# Designing a nanobody against a Bacteroides cAMP-binding protein

The target is a cAMP-binding protein from Bacteroides reticulotermitis, or possibly one domain of it. Its site combines exposed loops with short stretches of strand, and the binder is a nanobody of 119 residues. All structures and effects described here come from a prediction model, so real binding may differ.

Target sequence: MDTFNRFMRREEYDVLCAFIKEHGILKEYKKEAYFIAMGAHACKLGIVLKGCFRYYTYDAEGRNSTITYGFVGDVVSSYSCMMMNCPSVVCIDALDDSEVIEITYSQLMELYQEYPQLRAVIAEVLLLQRWKENIEIKSGSLHGRYQSLKERCPRIEQLISQKEIASFLGITPEYFSNLRKKLTLEEAKDIS

Starting nanobody: EVQLVESGGGVVQPGGSLRLSCAASGSLDNVVIAAWYRQAPGKQRELVALITEGGVTHSADSVKGRFTISRVNAKDTVYLQMNSLRPEDTALYYCYMVEQEDHSATHYWGQGTLVTVSS

Here is the predicted structure of the unmutated complex.
């Protein structure tokens, strides 16, 4: 879990995750299956137990533009669109055969009815995550964003393609290959 | 096995219009996304427009305001109305549909229909 999500490691987030694990239903997703397609109304959320999911939209040229991922242990959801009752602005698809333990919107609302403070905390945690992502885009380096991705998933390059990672970073595969070579050489120099 | 069949491509002058259509050769149950993609020579395939089962549409900026995607759900037919065509719209246009049942998806691509915009 990243440092901006310390609220996500608070008791309130753990309550949400425990609720999902206790009341949820295991669902299997084949590679390329959608958790939600753009324009659909979200009615569920879950915790990724195996595999990974991609959040993407389309850029100005009509190409897939990866926004973020859902790795093992993450909550996967078009959450804000679900809670605001509007069509999803992203697609969420499985990049590999995946397993999710899922609850419905109705089950989530039952939890929030019992623990109203939890809804507020989760919204604040998601806001902080959006701030972190925005800061990385506006003020961070490509190196820093790549390292942050590797911290979330140390085996990232074994699980998803270099083309997909380059898409997430907003660079060409060729530029990403050169970036990797440069960083590998710098890491070799720093080995004590 | 279901196949997507495109029609309506052809040669047209700049400023002209074409209407592409795409029909599945069999019955599809739950089409969550239907779309048109295009590929010009030497370029990667790119999204032109998509429509979801709920009727929400998205179009690439390059065709926004000129191209309109629509769908007849009862017949699994998808249309692309192309107006104010430009030479840069010249490409092979592919129909694309995603059928999702439960948590498994089948992705269908048509063979493409050629659109040529030339003076």
């Amino acid at each position: 879990m990243d440092t901006f999500n310390r609220f996500m490691r608070r008791e309130e987030y753990d309550v949400l995750c425990a609720f999902i694990k206790e009341h949820g239903i295991l669902k299997e997703y084949k590679k390329e299956a959608y958790f939600i397609a753009m324009g659909a109304h979200a009615c569920k959320l879950g915790i990724v137990l195996k595999g990974c999911f991609r959040y993407y939209t389309y850029d100005a040229e009509g190409r897939n533009s990866t926004i973020t991922y859902g790795f093992v242990g993450d909550v996967v959801s078009s959450y804000s669109c679900m809670m605001m009752n509007c069509p999803s602005v992203v697609c969420i698809d499985a990049l590999d055969d995946s397993e999710v333990i899922e609850i419905t919107y109705s089950q989530l609302m039952e939890l929030y009815q019992e623990y109203p403070q939890l809804r507020a905390v989760i919204a604040e945690v998601l806001l902080l995550q959006r701030w972190k992502e925005n800061i990385e885009i506006k003020s961070g380096s490509l190196h820093g964003r790549y390292q942050s991705l590797k911290e979330r998933c140390p085996r990232i390059e074994q699980l998803i393609s270099q083309k997909e990672i380059a898409s997430f970073l907003g660079i060409t595969p060729e530029y990403f290959s050169n970036l990797r070579k440069k960083l590998t050489l710098e890491e070799a120099k720093d080995i004590s | 096995e279901v196949q997507l069949v495109e029609s309506g491509g052809g040669v047209v002058q700049p400023g002209g219009s074409l209407r592409l259509s795409c029909a599945a050769s069999g019955s599809l149950d739950n089409v969550v996304i239907a779309a048109w993609y295009r590929q010009a020579p030497g370029k990667q395939r790119e999204l032109v427009a998509l429509i979801t089962e709920g009727g929400v549409t998205h179009s690439a900026d390059s065709v926004k305001g000129r191209f309109t995607i629509s769908r007849v759900n009862a017949k699994d037919t998808v249309y692309l109305q192309m107006n104010s065509l430009r030479p840069e719209d010249t490409a092979l246009y592919y129909c694309y549909m995603v059928e999702q049942e439960d948590h498994s998806a089948t992705h269908y691509w048509g063979q493409g229909t050629l659109v040529t915009v030339s003076s």

Residues are numbered sequentially along each chain, rather than by an antibody scheme. At the start, the binder's CDR1 meets the target's Tyr34 and Ala37, while CDR3 runs along the target from Lys27 to Tyr34. CDR2 reaches the target's Gly39, Tyr58 and Pro87, and the framework rests on its Tyr58 and Gly62. Each step makes one mutation in the baseline, the best design so far.

## Around the target's Tyr34 and Ala40

Is it correct to say that the V32I variant is predicted to outperform the starting design?

Correct; it is predicted to bind better, and V32I enters the baseline. In CDR1, Val32 only grazes the target's Ala37, whereas Ile32 packs against both Ala37 and Tyr34. The extra carbon probably lets a nonpolar side chain reach the aromatic ring. Elsewhere, the binder's Thr52 trades its contact with the target's Gly39 for a hydrogen bond to the Met38 backbone, and the binder's Val56 leaves the target's Pro87.

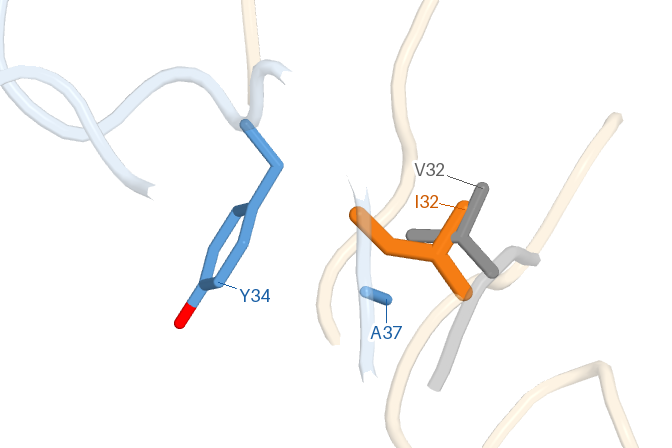
V32I beside the target's Tyr34 and Ala37, with the old side chain gray, the new one orange and target residues blue. In every panel, a dashed line is a polar contact in that particular model; the text follows the consensus of the predictions, so the two can differ.

Does E53L weaken the modelled interaction between binder and target?

Yes, it weakens it greatly, and the baseline stands. Glu53 in CDR2 makes only glancing contact with the target's Ala40, yet with leucine the model cannot place the binder confidently. So small a contact does not explain the loss, though this position may prefer a polar residue facing water.

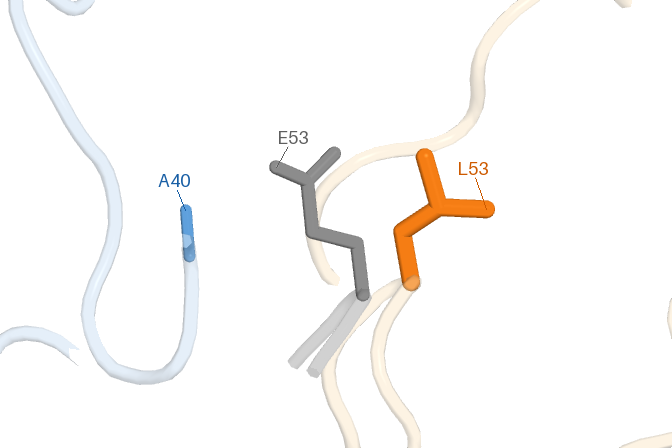
E53L near the target's Ala40.

How does the Q100M variant compare with the baseline in predicted affinity?

It falls short and is set aside. Gln100 in CDR3 lies against the target's Ala33 and Tyr34 and hydrogen-bonds to the Tyr34 backbone. With methionine, the binder adopts a different pose in which this residue meets the target's Met84. Methionine has a similar length but no amide, suggesting that the hydrogen bond helps set the binder's position.

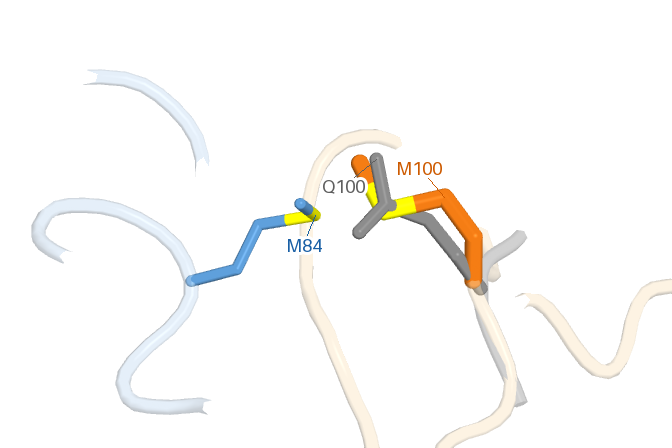
Q100M and the target's Met84, with the old binder laid onto the new pose.

Is V98P expected to be favourable or unfavourable for binding?

Strongly unfavourable in the prediction, so valine stays. Val98, at the base of CDR3, packs against the target's Tyr34, while the proline variant has no reliable pose. Proline restricts the backbone and lacks an amide hydrogen, which may distort the strand leading into the loop.

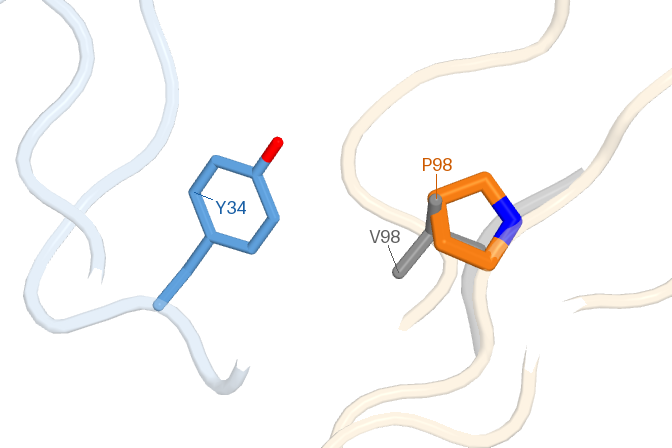
V98P by the target's Tyr34, with the variant laid onto the earlier design's pose.

Should the I33K variant be considered a predicted downgrade from the baseline?

Yes, a downgrade, and it is dropped. Ile33 in CDR1 gives the target's Tyr34 a nonpolar surface to rest on. Lysine instead forms hydrogen bonds to the target's Tyr34, Tyr56 and Tyr58. These apparently do not repay the lost packing and the cost of drawing a charge out of water.

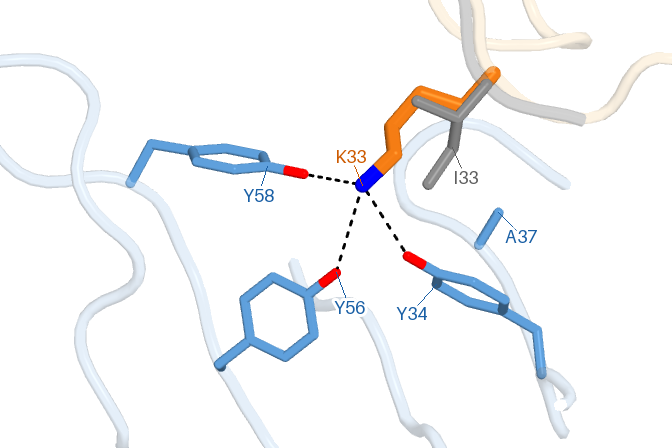
I33K among the target's Tyr34, Ala37, Tyr56 and Tyr58.

## The CDR3 histidines

Does H107K help or hurt predicted binding?

Neither, so the baseline keeps histidine. His107 touches the target's Glu32 and hydrogen-bonds to both its side chain and its backbone. Lysine keeps the contact but replaces those bonds with a salt bridge. Opposite charges suit each other, but here the exchange seems to be an even one.

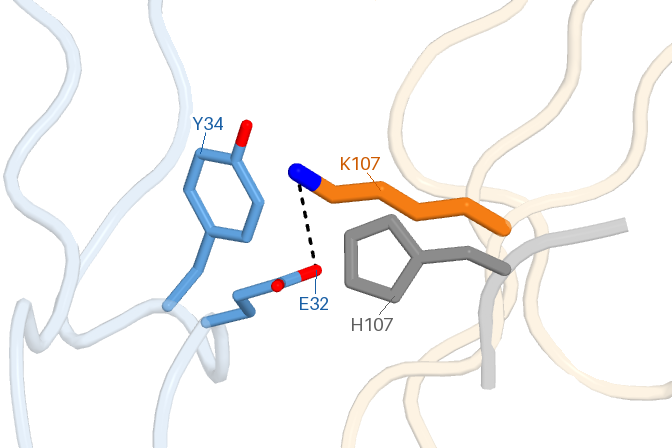
H107K beside the target's Glu32 and Tyr34.

Is it correct to expect the H103N variant to outperform the baseline?

Incorrect; predicted performance is on par, and the mutation is not kept. His103 lies along the target's Lys27, Glu28 and Tyr29 and hydrogen-bonds to Tyr29. Asparagine still touches Glu28 and Tyr29 but bonds to the Glu28 backbone instead. Both residues pair their own backbone with that of the target's Lys30, which may matter more than the side chain's particular contacts.

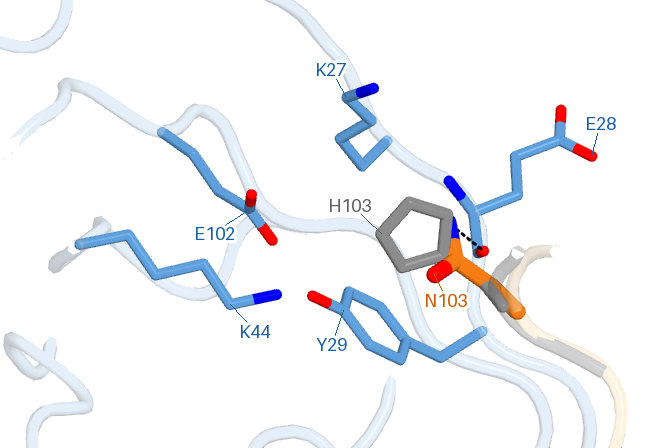
H103N with the target's Lys27, Glu28, Tyr29, Lys44 and Glu102.

## Beside the target's Tyr58

Does L50T weaken the computed interaction?

Yes, the computed interaction weakens severely, and leucine is retained. Leu50 in CDR2 presses against the target's Tyr58, but the threonine variant yields no convincing complex. A shorter, more polar side chain probably leaves the ring without its hydrophobic partner.

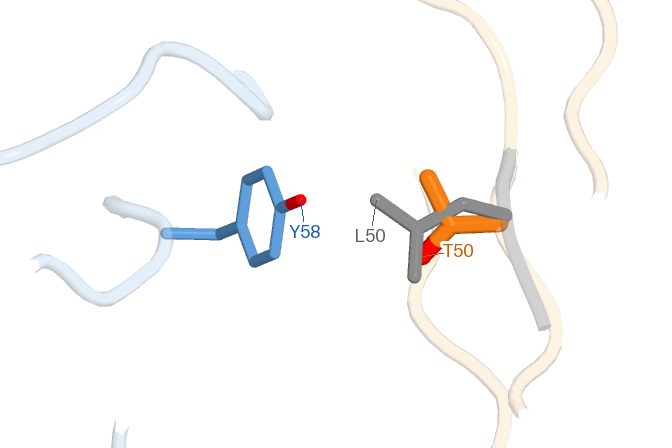
L50T by the target's Tyr58, with the variant laid onto the earlier design's pose.

How does the H58W variant compare with the baseline in its expected affinity?

It falls short, leaving the baseline unchanged. The binder's His58, in CDR2, contacts the target's Tyr58 and hydrogen-bonds to the Asp59 backbone. Tryptophan touches the target's Tyr58 and Gly62 but loses that bond. The binder's Asp61 also loses its packing and backbone hydrogen bond with the target's Ala60, so the larger ring may be nudging this edge of the interface apart.

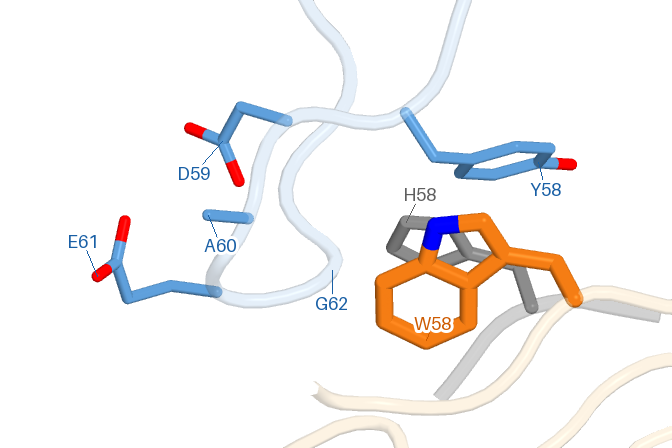
H58W alongside the target's Tyr58, Asp59, Ala60, Glu61 and Gly62.

## CDR3 and the CDR2 contact near Gly39

Is H103G favourable or unfavourable for predicted binding?

Favourable, and H103G joins V32I in the baseline. Glycine gives up the histidine's contacts with the target's Lys27, Glu28 and Tyr29, keeping only the backbone hydrogen bond to Lys30. Meanwhile the binder's Val56 returns to the target's Pro87, and Thr52 loses its bond to the target's Met38 backbone. Since asparagine makes little difference and glycine helps, the side chain looks dispensable, and a freer backbone may let CDR3 settle more comfortably.

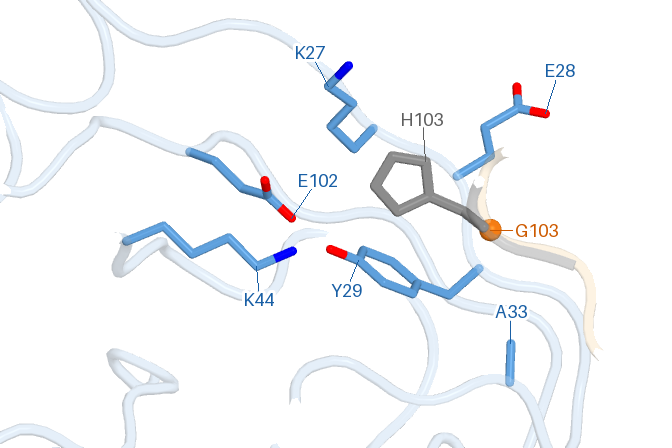
H103G with the target's Lys27, Glu28, Tyr29, Ala33, Lys44 and Glu102.

Should the T52R variant be considered a downgrade in modelled binding?

Yes, a steep one, and it is discarded. In this baseline, Thr52 of CDR2 sits against the target's Gly39, whereas arginine leaves the binder's placement uncertain. Glycine has no side chain, so the binder can come close to the target's backbone here, probably leaving too little room for a long, charged residue.

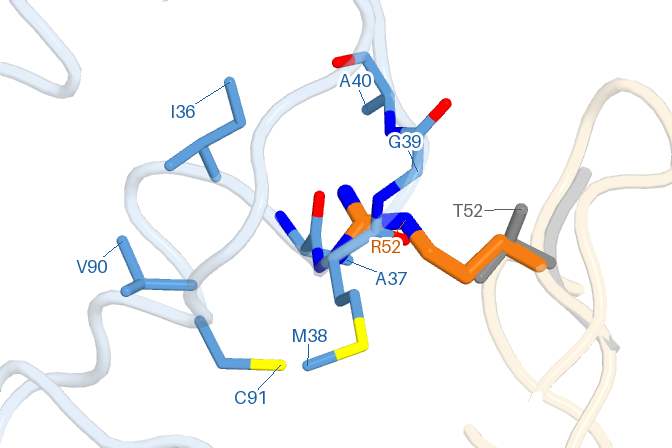
T52R near the target's Ile36 to Ala40, Val90 and Cys91, with the variant laid onto the earlier design's pose.

Is V98R predicted to help or hurt?

It is predicted to hurt badly, so Val98 remains. The valine's contact with the target's Tyr34 again gives way to a complex that cannot be modelled with confidence. Arginine and proline could disrupt it in different ways, but together they suggest a need for a compact, nonpolar residue that suits a strand.

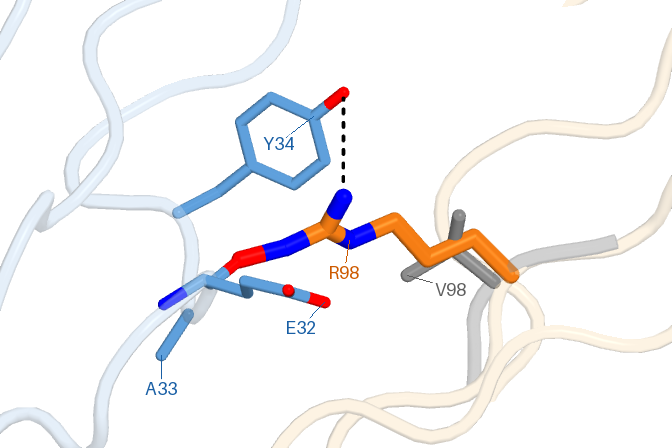
V98R near the target's Glu32, Ala33 and Tyr34.

Is it correct to say that the Q100W variant outperforms the baseline in predicted binding?

Incorrect; it underperforms by a wide margin and is not carried forward. As with methionine, the pose changes and the new residue lands on the target's Met84. Glutamine's contacts with the target's Ala33 and Tyr34 disappear, including the hydrogen bond. Neither hydrophobic replacement reproduces the amide's role, and tryptophan's bulk may add to the problem.

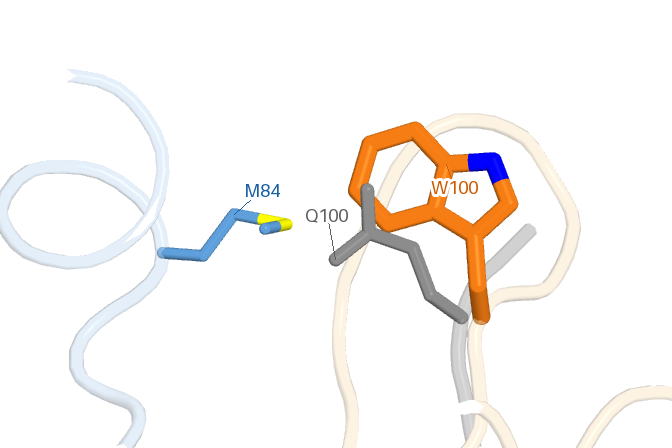
Q100W and the target's Met84, with the old binder laid onto the new pose.

Is T52Q expected to weaken the interaction?

Yes, the prediction is weaker, and threonine stays. Thr52 contacts the target's Gly39, and glutamine extends that contact to Ala40. Touching more of the target brings no benefit here, which fits the idea that a longer side chain crowds this loop.

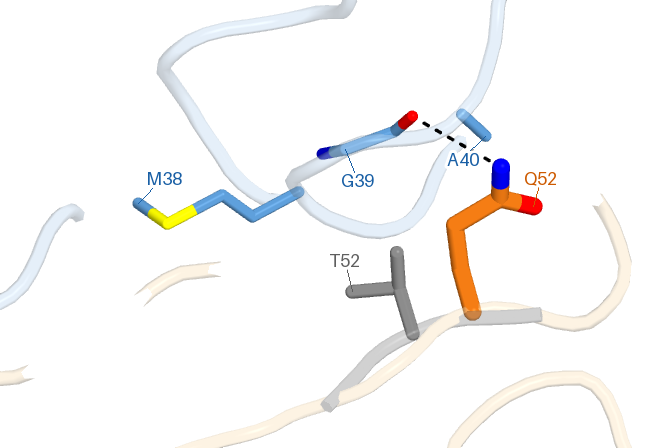
T52Q beside the target's Met38, Gly39 and Ala40.

How does the T52S variant compare with the baseline in predicted affinity?

It outperforms the baseline and takes its place. Serine keeps threonine's contact with the target's Gly39 while shedding a methyl group. Elsewhere, the binder's framework Glu46 gains a salt bridge with the target's Arg63. The smaller residue may allow closer seating, consistent with the poorer results for glutamine and arginine.

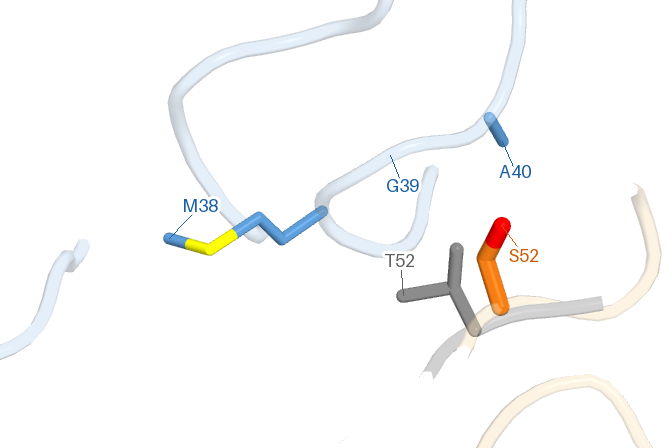
T52S beside the target's Met38, Gly39 and Ala40.

## What the target asks of a binder

The best design carries V32I, H103G and T52S. It is predicted to bind far better than the starting nanobody, with a confidently modelled interface.

Final nanobody: EVQLVESGGGVVQPGGSLRLSCAASGSLDNVIIAAWYRQAPGKQRELVALISEGGVTHSADSVKGRFTISRVNAKDTVYLQMNSLRPEDTALYYCYMVEQEDGSATHYWGQGTLVTVSS

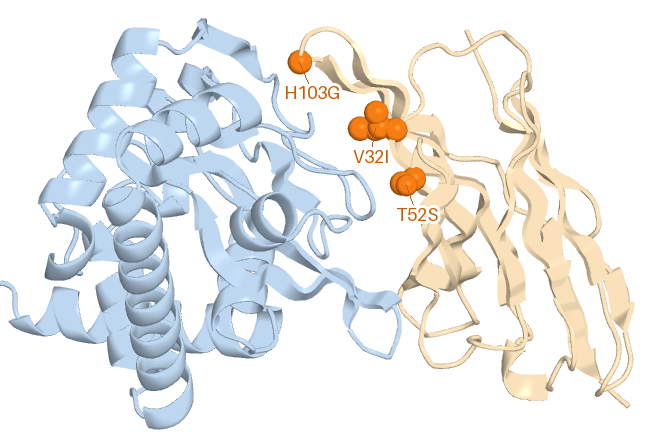
The whole final complex, with the target pale blue, the binder pale orange and side chains that differ from the start as orange spheres.

The predictions favor nonpolar packing on two target tyrosines. Tyr34 takes the binder's Ile32, Ile33 and Val98, while Tyr58 takes Leu50 and the framework's Leu47, which is never varied. They also favor hydrogen bonds to the target's backbone, made by the binder's Gln100 to Tyr34, Gly103 to Lys30 and His107 to Glu32, although lysine does about as well at 107. Small residues are preferred at binder positions 52 and 103, where serine and glycine fare best.

The predictions argue against positive charges at binder positions 33 and 98, proline at 98, and a short polar residue at 50. They likewise disfavor long side chains at 52, tryptophan at 58, and hydrophobic replacements for the binder's Glu53 or Gln100.